# Antibody substitutions against an EfeO-type cupredoxin-like protein

The target is an EfeO-type cupredoxin-like domain-containing protein from an unclassified Azospirillum, and the sequence may cover just one domain. Its binding site consists mostly of loops, rich in positive charge, with a short stretch of strand.

Target sequence: MLRFASGVLAVLAAGTVQAGETVVSIANYRYDRQTVVVKAGDTVEWRNDEKRTSHDITFMEGGAASERLMPGDAFRRTFAAPGRYPYVCEAHKERPEMKGEVVVEP

Starting antibody Fv: VH: QVQLVQSGAEVKKPGASVKVSCKASGYTFTDDASSWVRQAPGQGLEWMGWIDAEERSFSYNQKLQGRVTMTTDTSTSTAYMELRSLRSDDTAVYYCARENEEQLFSMAYWGQGTLVTVSS VL: DIVMTQSPDSLAVSLGERATINCKSSQSLLYKNRGIHLLTWYQQKPGQPPKLLIYWASTRASGVPDRFSGSGSGTDFTLTISSLQAEDVAVYYCQSYYGDKFTFGQGTKLEIK

Co-folded model of the target and the binder:
Amino acid sequence: MLRFASGVLAVLAAGTVQAGETVVSIANYRYDRQTVVVKAGDTVEWRNDEKRTSHDITFMEGGAASERLMPGDAFRRTFAAPGRYPYVCEAHKERPEMKGEVVVEP
Amino acid sequence: QVQLVQSGAEVKKPGASVKVSCKASGYTFTDDASSWVRQAPGQGLEWMGWIDAEERSFSYNQKLQGRVTMTTDTSTSTAYMELRSLRSDDTAVYYCARENEEQLFSMAYWGQGTLVTVSS
Amino acid sequence: DIVMTQSPDSLAVSLGERATINCKSSQSLLYKNRGIHLLTWYQQKPGQPPKLLIYWASTRASGVPDRFSGSGSGTDFTLTISSLQAEDVAVYYCQSYYGDKFTFGQGTKLEIK
């Protein structure tokens, strides 16, 4: 009884797509790029490269925010959904270069 | 022991400028970041700004933006604060202060104060 | 800019009694990655520059008597003098560092009752 159908054991190596990672440096009261374009599943890391100034990343939607970053600290966020994610530094909202946006593509 | 010695008292007319110096001396010298703090007669402390001469970075109190310049001379361990376009309400004792490298963002050392009087 | 508010503006306390001074920040002073609060207390006697008492909200500076203590977290902080001495008559200031700016509270005058 019981015959295993001659199924082809095709173990396709599921190509694991490694999520990309983008670093944004914060120095001289500026995110080093105002717009960051990434793909869904990618991670962005903000690194505070100031000498004495603390910063954060406060997103305009959903109330998400990093903790306050001392010089040398970093914040990471992985973006699962396509869309636009504008943000500011709460302490420096008046500075035009302390505003940024992550654009997540499908 | 760190000592901060400031320049002497000054009397100025409205519209003039004043430049106060603050020389650091002592057995161990570990920090070149300097803050300036003023205190009007009978009033509280008002932070004016800080400067880190080695990094050429600084931050000023927003109320003083455009009127204040802070500089340092690391070869003489001296910090300077210049306040321009003086008004009578700039009459105050002006302090320099410095941090201890082990006590992040706390002013461990203070100068004796410099009285600046602005009167017509 | 953040706002630092002390309470009370003045108080009178009998020798040997407990004095309590409060300080409130309009923004959290917690730096989670470092496990510290950037909140400092100073003592200023007439005709003298301020003197560092407490840094990082609760760490006593060198040479400061044990009767001085700091507590609190986030936005609410307290300076306590457990047994007031005559030499403790002064104005007390809290101070924050946030972003790139220091901010002082308005001060609290402490007197002997």

All structures and binding outcomes here are computational predictions, and none has been measured. Numbering is sequential along each chain. Antibody residues are marked heavy or light, and other numbered residues belong to the target.

At the start, the heavy chain meets Lys51 and Arg52, CDR-L1 lies along Glu67 to Asp73, and CDR-L3 reaches Thr53, Ser54 and His92. This design is the first running best.

## Light asparagine 33 to phenylalanine and leucine 38 to arginine

How do these bulkier CDR-L1 residues fare? They are predicted to be strongly deleterious, so the starting design stays. Light Asn33 rests against Asp73, while light Leu38 grazes Met70. The variant cannot be placed reliably, leaving the cause unknown.

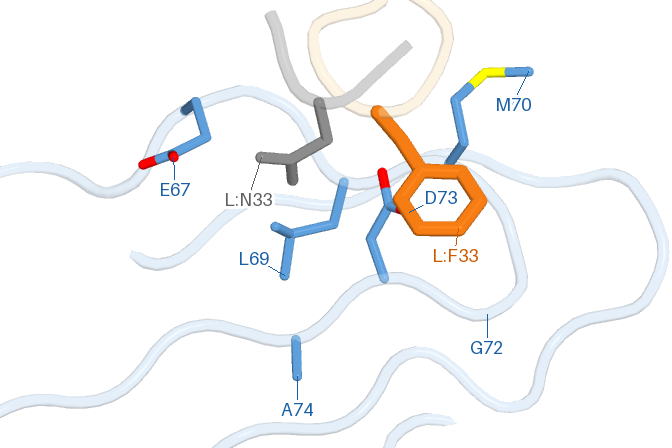
Light asparagine 33 to phenylalanine is overlaid on the earlier pose near Met70, Gly72 and Asp73, with the old side chain gray, the new orange and the target's residues blue. Dashes in these pictures mark polar contacts in a single prediction; only those that persist from model to model count as bonds in the text.

## Light tyrosine 31 to phenylalanine, leucine 38 to arginine and glycine 99 to arginine

What follows from removing a hydroxyl and adding two positive charges? A weaker binder is expected, and it is set aside. Light Tyr31 originally touches Ser54, Arg68 and Met70, and the light Gly99 backbone hydrogen-bonds to Ser54. The new complex has no dependable model, and no single substitution can be blamed.

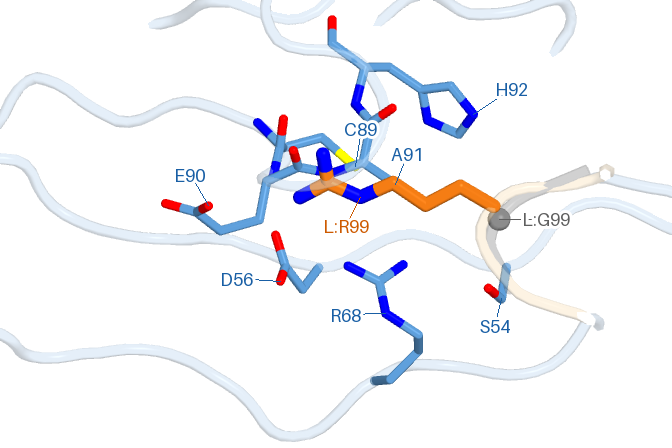
Light glycine 99 to arginine is overlaid on the earlier pose near Ser54, Arg68 and His92.

## Heavy glutamate 55 to arginine and light glycine 99 to glutamine

What does a CDR-H2 charge reversal do alongside a new CDR-L3 side chain? The pair is computed to be favorable and gives the new running best. Light Gln99 gives up backbone bonds with Ser54 to lie against Arg68 and hydrogen-bond to it. Heavy Arg55 still touches Lys51, but like charges replace a salt bridge.

The antibody also shifts, bringing heavy Ser57 onto Tyr29 and taking light Tyr98 off Arg68. The new arrangement may outweigh the repulsion, though neither substitution is tested alone.

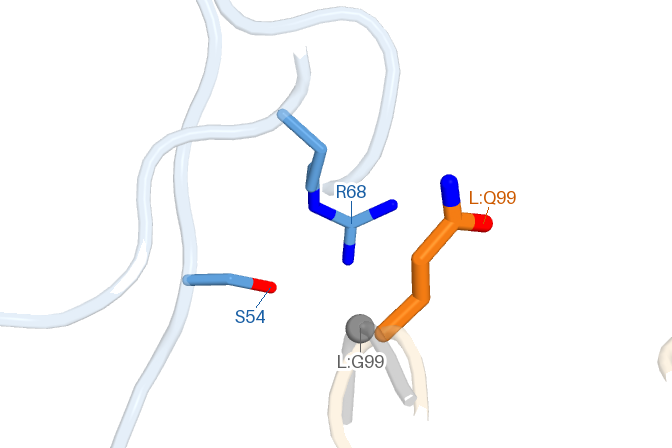
Light glycine 99 to glutamine appears with Ser54 and Arg68, with the old binder overlaid on the new pose.

## Heavy glutamate 99 to aspartate and light asparagine 33 to serine

Does shortening two polar side chains matter? It is predicted to be beneficial, and both substitutions carry forward. Heavy Asp99 in CDR-H3 keeps the salt bridge to Arg52. Light Ser33 exchanges asparagine's Gly72 contacts for hydrogen bonds to Asp73 and the Pro71 backbone, suggesting that a small hydroxyl suits this spot. Heavy Arg55 also moves away from Lys51.

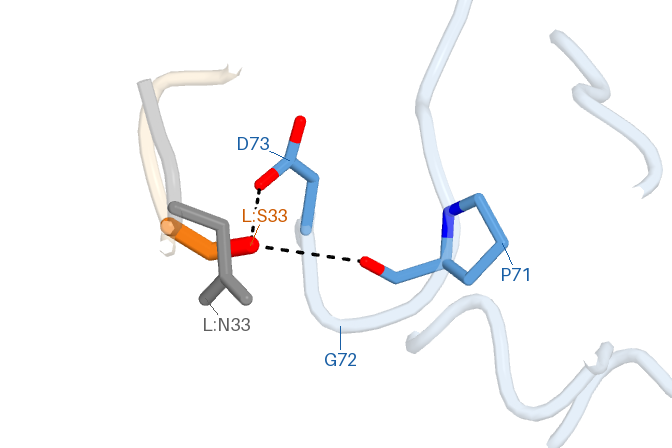
Light asparagine 33 to serine is shown with Pro71, Gly72 and Asp73.

## Heavy arginine 56 to serine and phenylalanine 58 to leucine

How does CDR-H2 respond to smaller residues? The change is predicted to be neutral, so the running best stands. Heavy Arg56 hydrogen-bonds to the Asn28 backbone but sits near positive Arg95. Serine loses both bond and repulsion, which may cancel. Heavy Leu58 adds a backbone bond to Tyr29 without evident net benefit.

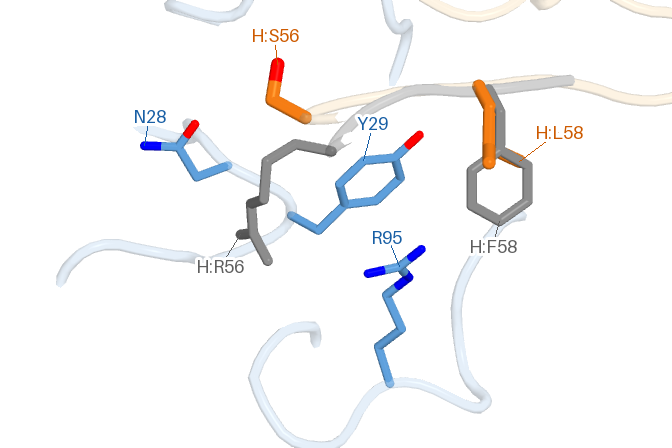
Heavy arginine 56 to serine and phenylalanine 58 to leucine appear with Asn28, Tyr29 and Arg95.

## Light serine 33 to aspartate and tyrosine 97 to phenylalanine

What comes of replacing two hydroxyl-bearing residues? The variant is expected to be a much weaker binder and is dropped. Light Ser33 hydrogen-bonds to Asp73, and light Tyr97 to the Arg52 backbone. Aspartate might repel Asp73, and phenylalanine has no hydroxyl to donate, but the new pose is too uncertain to confirm either explanation.

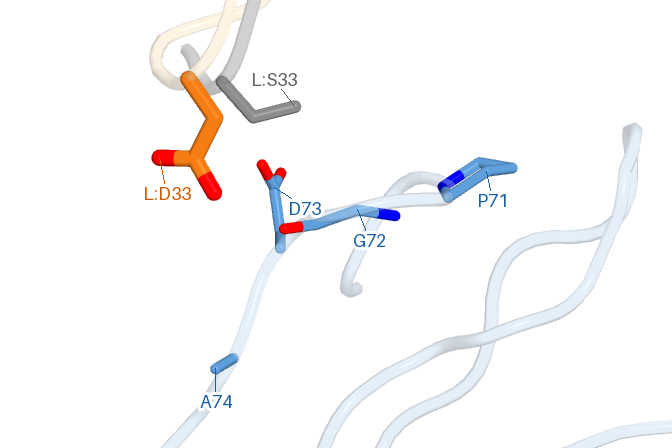
Light serine 33 to aspartate is overlaid on the earlier pose near Pro71 and Asp73.

## Heavy arginine 56 to leucine and light lysine 32 to asparagine

What happens when each chain loses a positive charge? Binding is expected to be about the same, and neither substitution is kept. Heavy Leu56 only brushes Tyr29 and Arg95, while light Asn32 lacks lysine's salt bridge to Glu67. Relief from repulsion near Arg95 may offset the lost contacts.

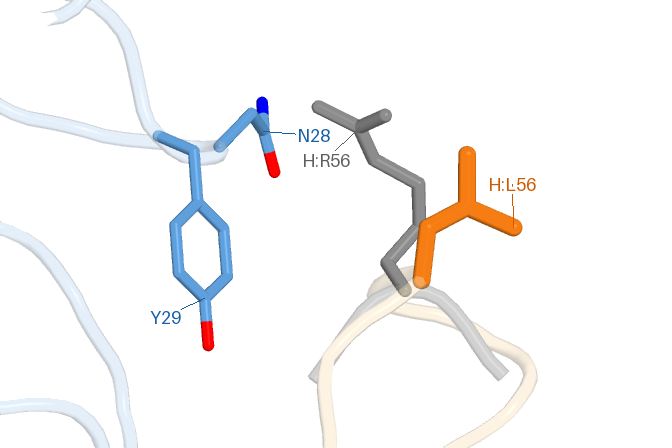
Heavy arginine 56 to leucine is shown with Asn28 and Tyr29.

## Heavy threonine 30 to alanine, heavy arginine 56 to aspartate and light isoleucine 36 to lysine

How does this trio compare? It is computed to be favorable and becomes the running best. Heavy Asp56 replaces repulsion from Arg95 with a salt bridge and a backbone hydrogen bond. The other two positions make no lasting target contact before or after, so the charge reversal is a plausible cause, though it is not isolated.

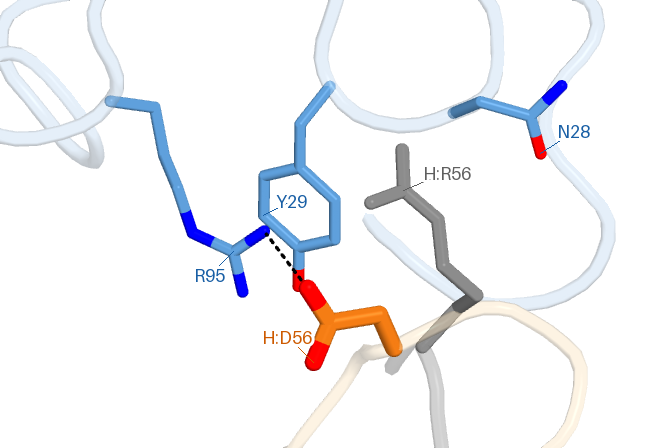
Heavy arginine 56 to aspartate appears with Asn28, Tyr29 and Arg95.

## Light lysine 32 to arginine and serine 33 to glycine

What is the effect of changing these CDR-L1 neighbors? It is predicted to be deleterious, and neither is retained. Light Arg32 preserves the Glu67 salt bridge, but of serine's contacts, light Gly33 keeps only the backbone bond to Asp73. Light Leu38 also leaves Met70. The missing hydroxyl may account for the decline.

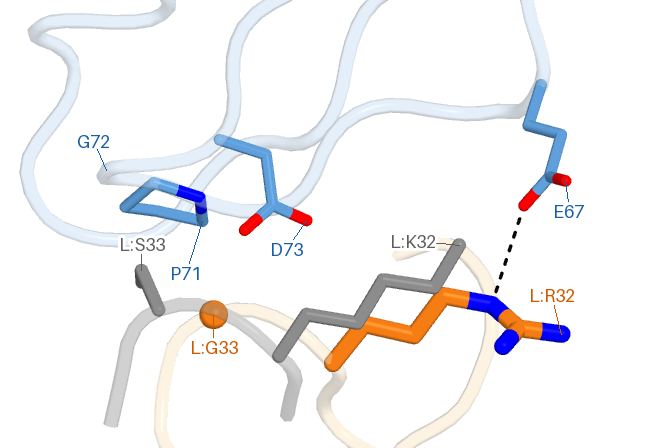
Light lysine 32 to arginine and serine 33 to glycine appear with Glu67, Pro71 and Asp73.

## Heavy aspartate 32 to alanine and light aspartate 100 to histidine

How does the antibody fare with two fewer acids? The result is computed to be highly unfavorable, leaving the running best unchanged. Heavy Asp32 merely skims Lys51 and Arg52, whereas light Asp100 bridges to Arg68 and hydrogen-bonds to Ser54 and His92. Losing that network could be costly, although the variant's contacts cannot be reliably modelled.

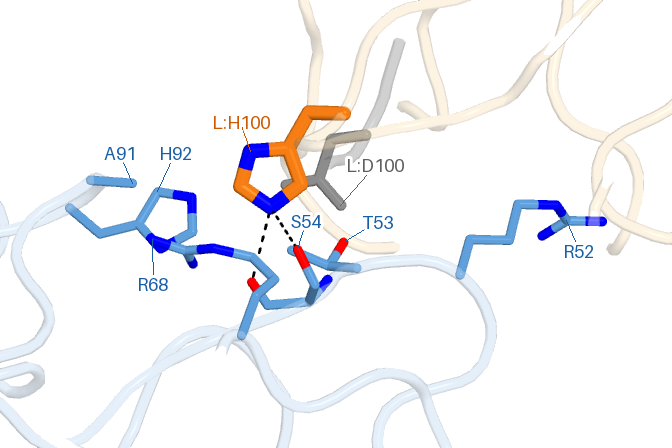
Light aspartate 100 to histidine is shown with Ser54, Arg68 and His92.

## Heavy aspartate 32 to glutamate, light tyrosine 31 to methionine and light aspartate 100 to glutamate

What if those acids lengthen while a ring is removed? A weaker binder is expected, so nothing carries forward. Heavy Glu32 gains a salt bridge to Arg52. However, light Glu100 loses the His92 bond while keeping Arg68, and light Met31 gives up tyrosine's Met70 contact and Pro71 backbone bond. These losses may outweigh the gain.

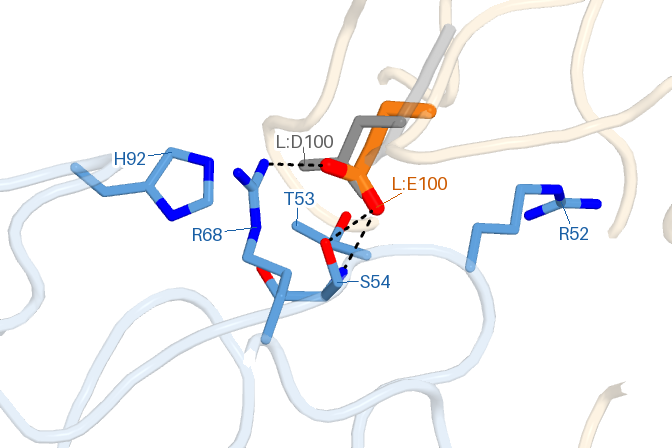
Light aspartate 100 to glutamate appears with Ser54, Arg68 and His92.

## Light tyrosine 97 to phenylalanine and glutamine 99 to threonine

What does trimming these CDR-L3 side chains do? It is predicted to be deleterious, and the running best holds. Light Phe97 rests on Arg52 but loses the hydrogen bond and Met70 contact. Light Thr99 leaves Arg68 for Ser54 and Ala91. The antibody shifts, and heavy Ala33 and heavy Asp52 release Arg52, so the cost may span both chains.

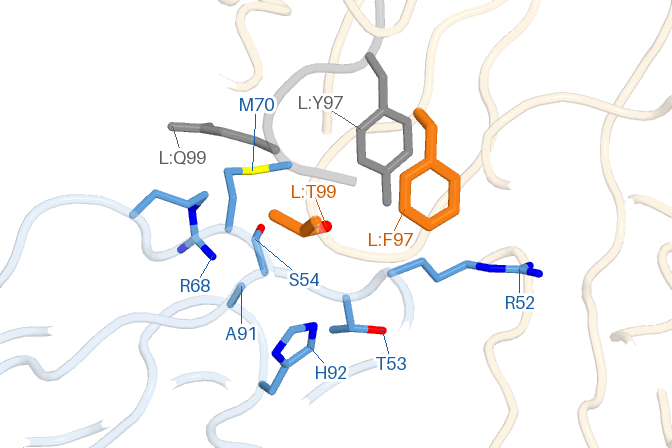
Light tyrosine 97 to phenylalanine and glutamine 99 to threonine appear with Arg52, Ser54, Arg68 and Met70.

## Heavy serine 57 to threonine and leucine 104 to aspartate

How do an extra methyl and a CDR-H3 acid compare? They are computed to be unfavorable and are discarded. Heavy Thr57 touches Tyr29 as serine does. Heavy Leu104 lies against Lys51, but aspartate finds no stable partner despite its complementary charge. That lost packing may contribute, along with the broken bridge between heavy Asp52 and Arg52.

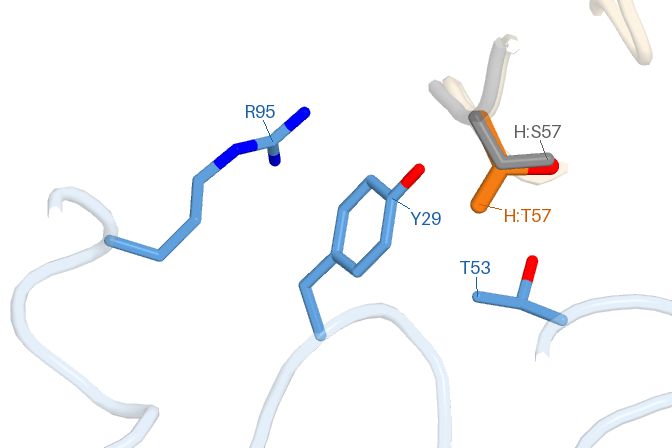
Heavy serine 57 to threonine is shown with Tyr29, Thr53 and Arg95.

## Heavy arginine 55 to glutamate and aspartate 56 to glycine

What happens when this CDR-H2 acid moves back one position? The variant is expected to be a weaker binder and is not kept. Heavy Glu55 escapes arginine's repulsion and hydrogen-bonds along Lys51 to Thr53, but approaches negative Glu50. Heavy Gly56 loses both Arg95 interactions, and light Asp100 loses His92, which may outweigh the new bonds.

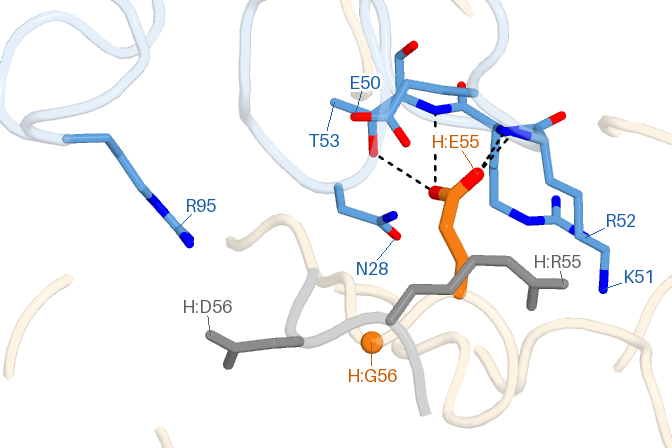
Heavy arginine 55 to glutamate and aspartate 56 to glycine appear with Glu50, Lys51, Arg52 and Arg95.

## Light tyrosine 97 to glutamate and aspartate 100 to glutamate

How do two glutamates suit CDR-L3? They are predicted to be strongly deleterious, so the running best remains. Light Glu97 bridges to Arg68 instead of touching Arg52 and Met70. Light Glu100 turns from Ser54 and Arg68 toward Tyr29. Two heavy-chain salt bridges, to Arg52 and Arg95, also disappear, suggesting wider disruption.

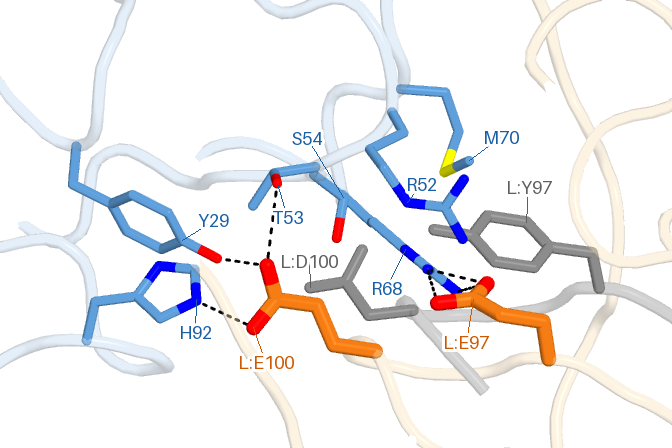
Light tyrosine 97 to glutamate and aspartate 100 to glutamate appear with Tyr29, Arg52, Arg68 and Met70.

## Heavy aspartate 56 to serine, heavy phenylalanine 58 to methionine and light lysine 32 to arginine

What does this combination yield? A much weaker binder is expected, and it is set aside. Light Arg32 keeps the Glu67 bridge, and heavy Met58 gains a backbone bond to Tyr29. But heavy Ser56 no longer engages Arg95, and heavy Asp52 loses Arg52. Those missing salt bridges plausibly explain the drop.

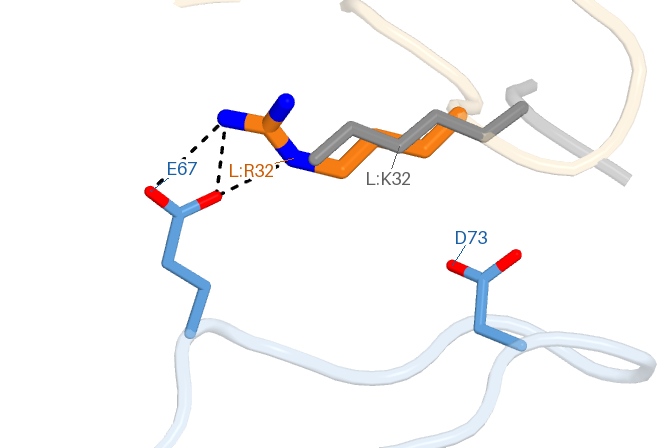
Light lysine 32 to arginine is shown with Glu67 and Asp73.

## Heavy alanine 33 to arginine and aspartate 99 to asparagine

What if the heavy chain becomes more positive? The change is computed to be highly unfavorable and is dropped. Heavy Ala33 in CDR-H1 rests on Arg52, where arginine brings a like charge despite gaining a Thr53 bond. Heavy Asn99 reduces an Arg52 salt bridge to a hydrogen bond. Heavy Trp50 and heavy Asp52 also lose Arg52, suggesting that its surroundings matter greatly.

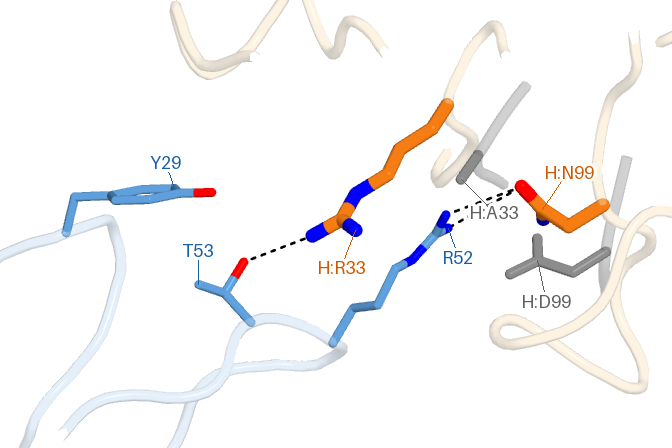
Heavy alanine 33 to arginine and aspartate 99 to asparagine appear with Tyr29, Arg52 and Thr53.

## Heavy aspartate 56 to glutamate and light aspartate 100 to arginine

What follows from lengthening one acid and reversing another's charge? It is predicted to be strongly deleterious, and neither substitution is kept. Heavy Asp56 pairs with Arg95, and light Asp100 with Arg68. Arginine could repel Arg68, but without a trustworthy pose this remains conjecture.

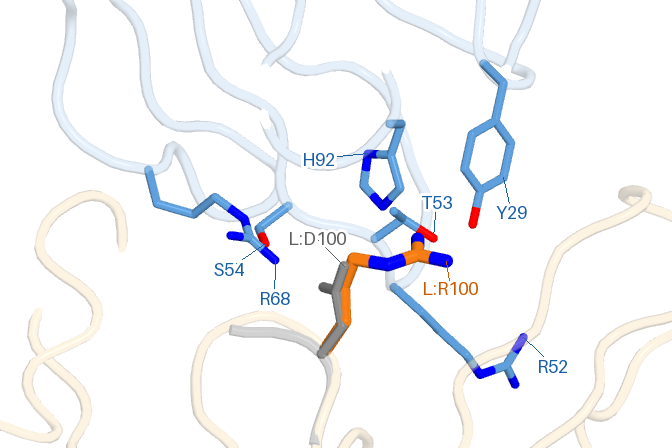
Light aspartate 100 to arginine is overlaid on the earlier pose near Ser54, Arg68 and His92.

## The overall best design

The design from the eighth trial is expected to be a much stronger binder than the start, and its interface is predicted with confidence. Its new residues are heavy Ala30, Arg55, Asp56 and Asp99, and light Ser33, Lys36 and Gln99.

Final antibody Fv: VH: QVQLVQSGAEVKKPGASVKVSCKASGYTFADDASSWVRQAPGQGLEWMGWIDAERDSFSYNQKLQGRVTMTTDTSTSTAYMELRSLRSDDTAVYYCARDNEEQLFSMAYWGQGTLVTVSS VL: DIVMTQSPDSLAVSLGERATINCKSSQSLLYKSRGKHLLTWYQQKPGQPPKLLIYWASTRASGVPDRFSGSGSGTDFTLTISSLQAEDVAVYYCQSYYQDKFTFGQGTKLEIK

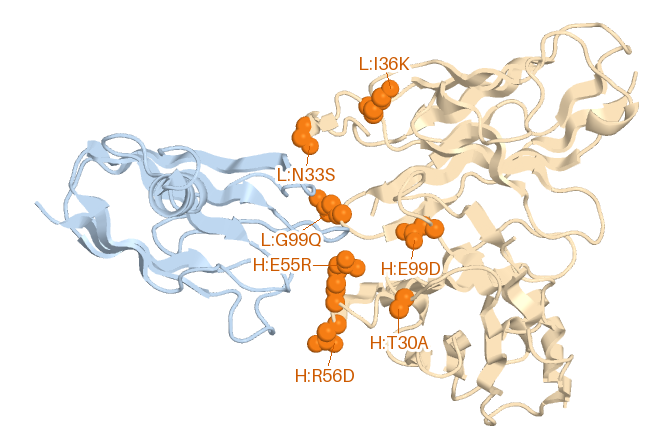
The whole final complex shows the target in pale blue and the binder in pale orange, with side chains that differ from the start as orange spheres.

## What this target wants from a binder

The predictions favor well-placed acids facing the target's positive residues. Heavy Asp52 and heavy Asp99 pair with Arg52, heavy Glu101 with Lys51, and heavy Asp56 with Arg95. Light Asp100 links Arg68, Ser54 and His92, and every variant replacing it fares worse, though always alongside other substitutions.

They also favor close packing: small heavy Ala33 and aromatic heavy Trp50 and heavy Phe105 around Arg52, heavy Leu104 on Lys51, and light Gln99 on Arg68. Light Tyr31 and light Tyr97 cover Met70 while bonding to the target's backbone. At the acidic edge, light Lys32 meets Glu67, and the small hydroxyl of light Ser33 suits Asp73.

The predictions argue against removing those acids or tyrosines, putting arginine at heavy position 33, or placing a bulky residue, an acid or glycine at light position 33. Extra negative charge alone is not expected to help when it displaces existing packing and hydrogen bonds.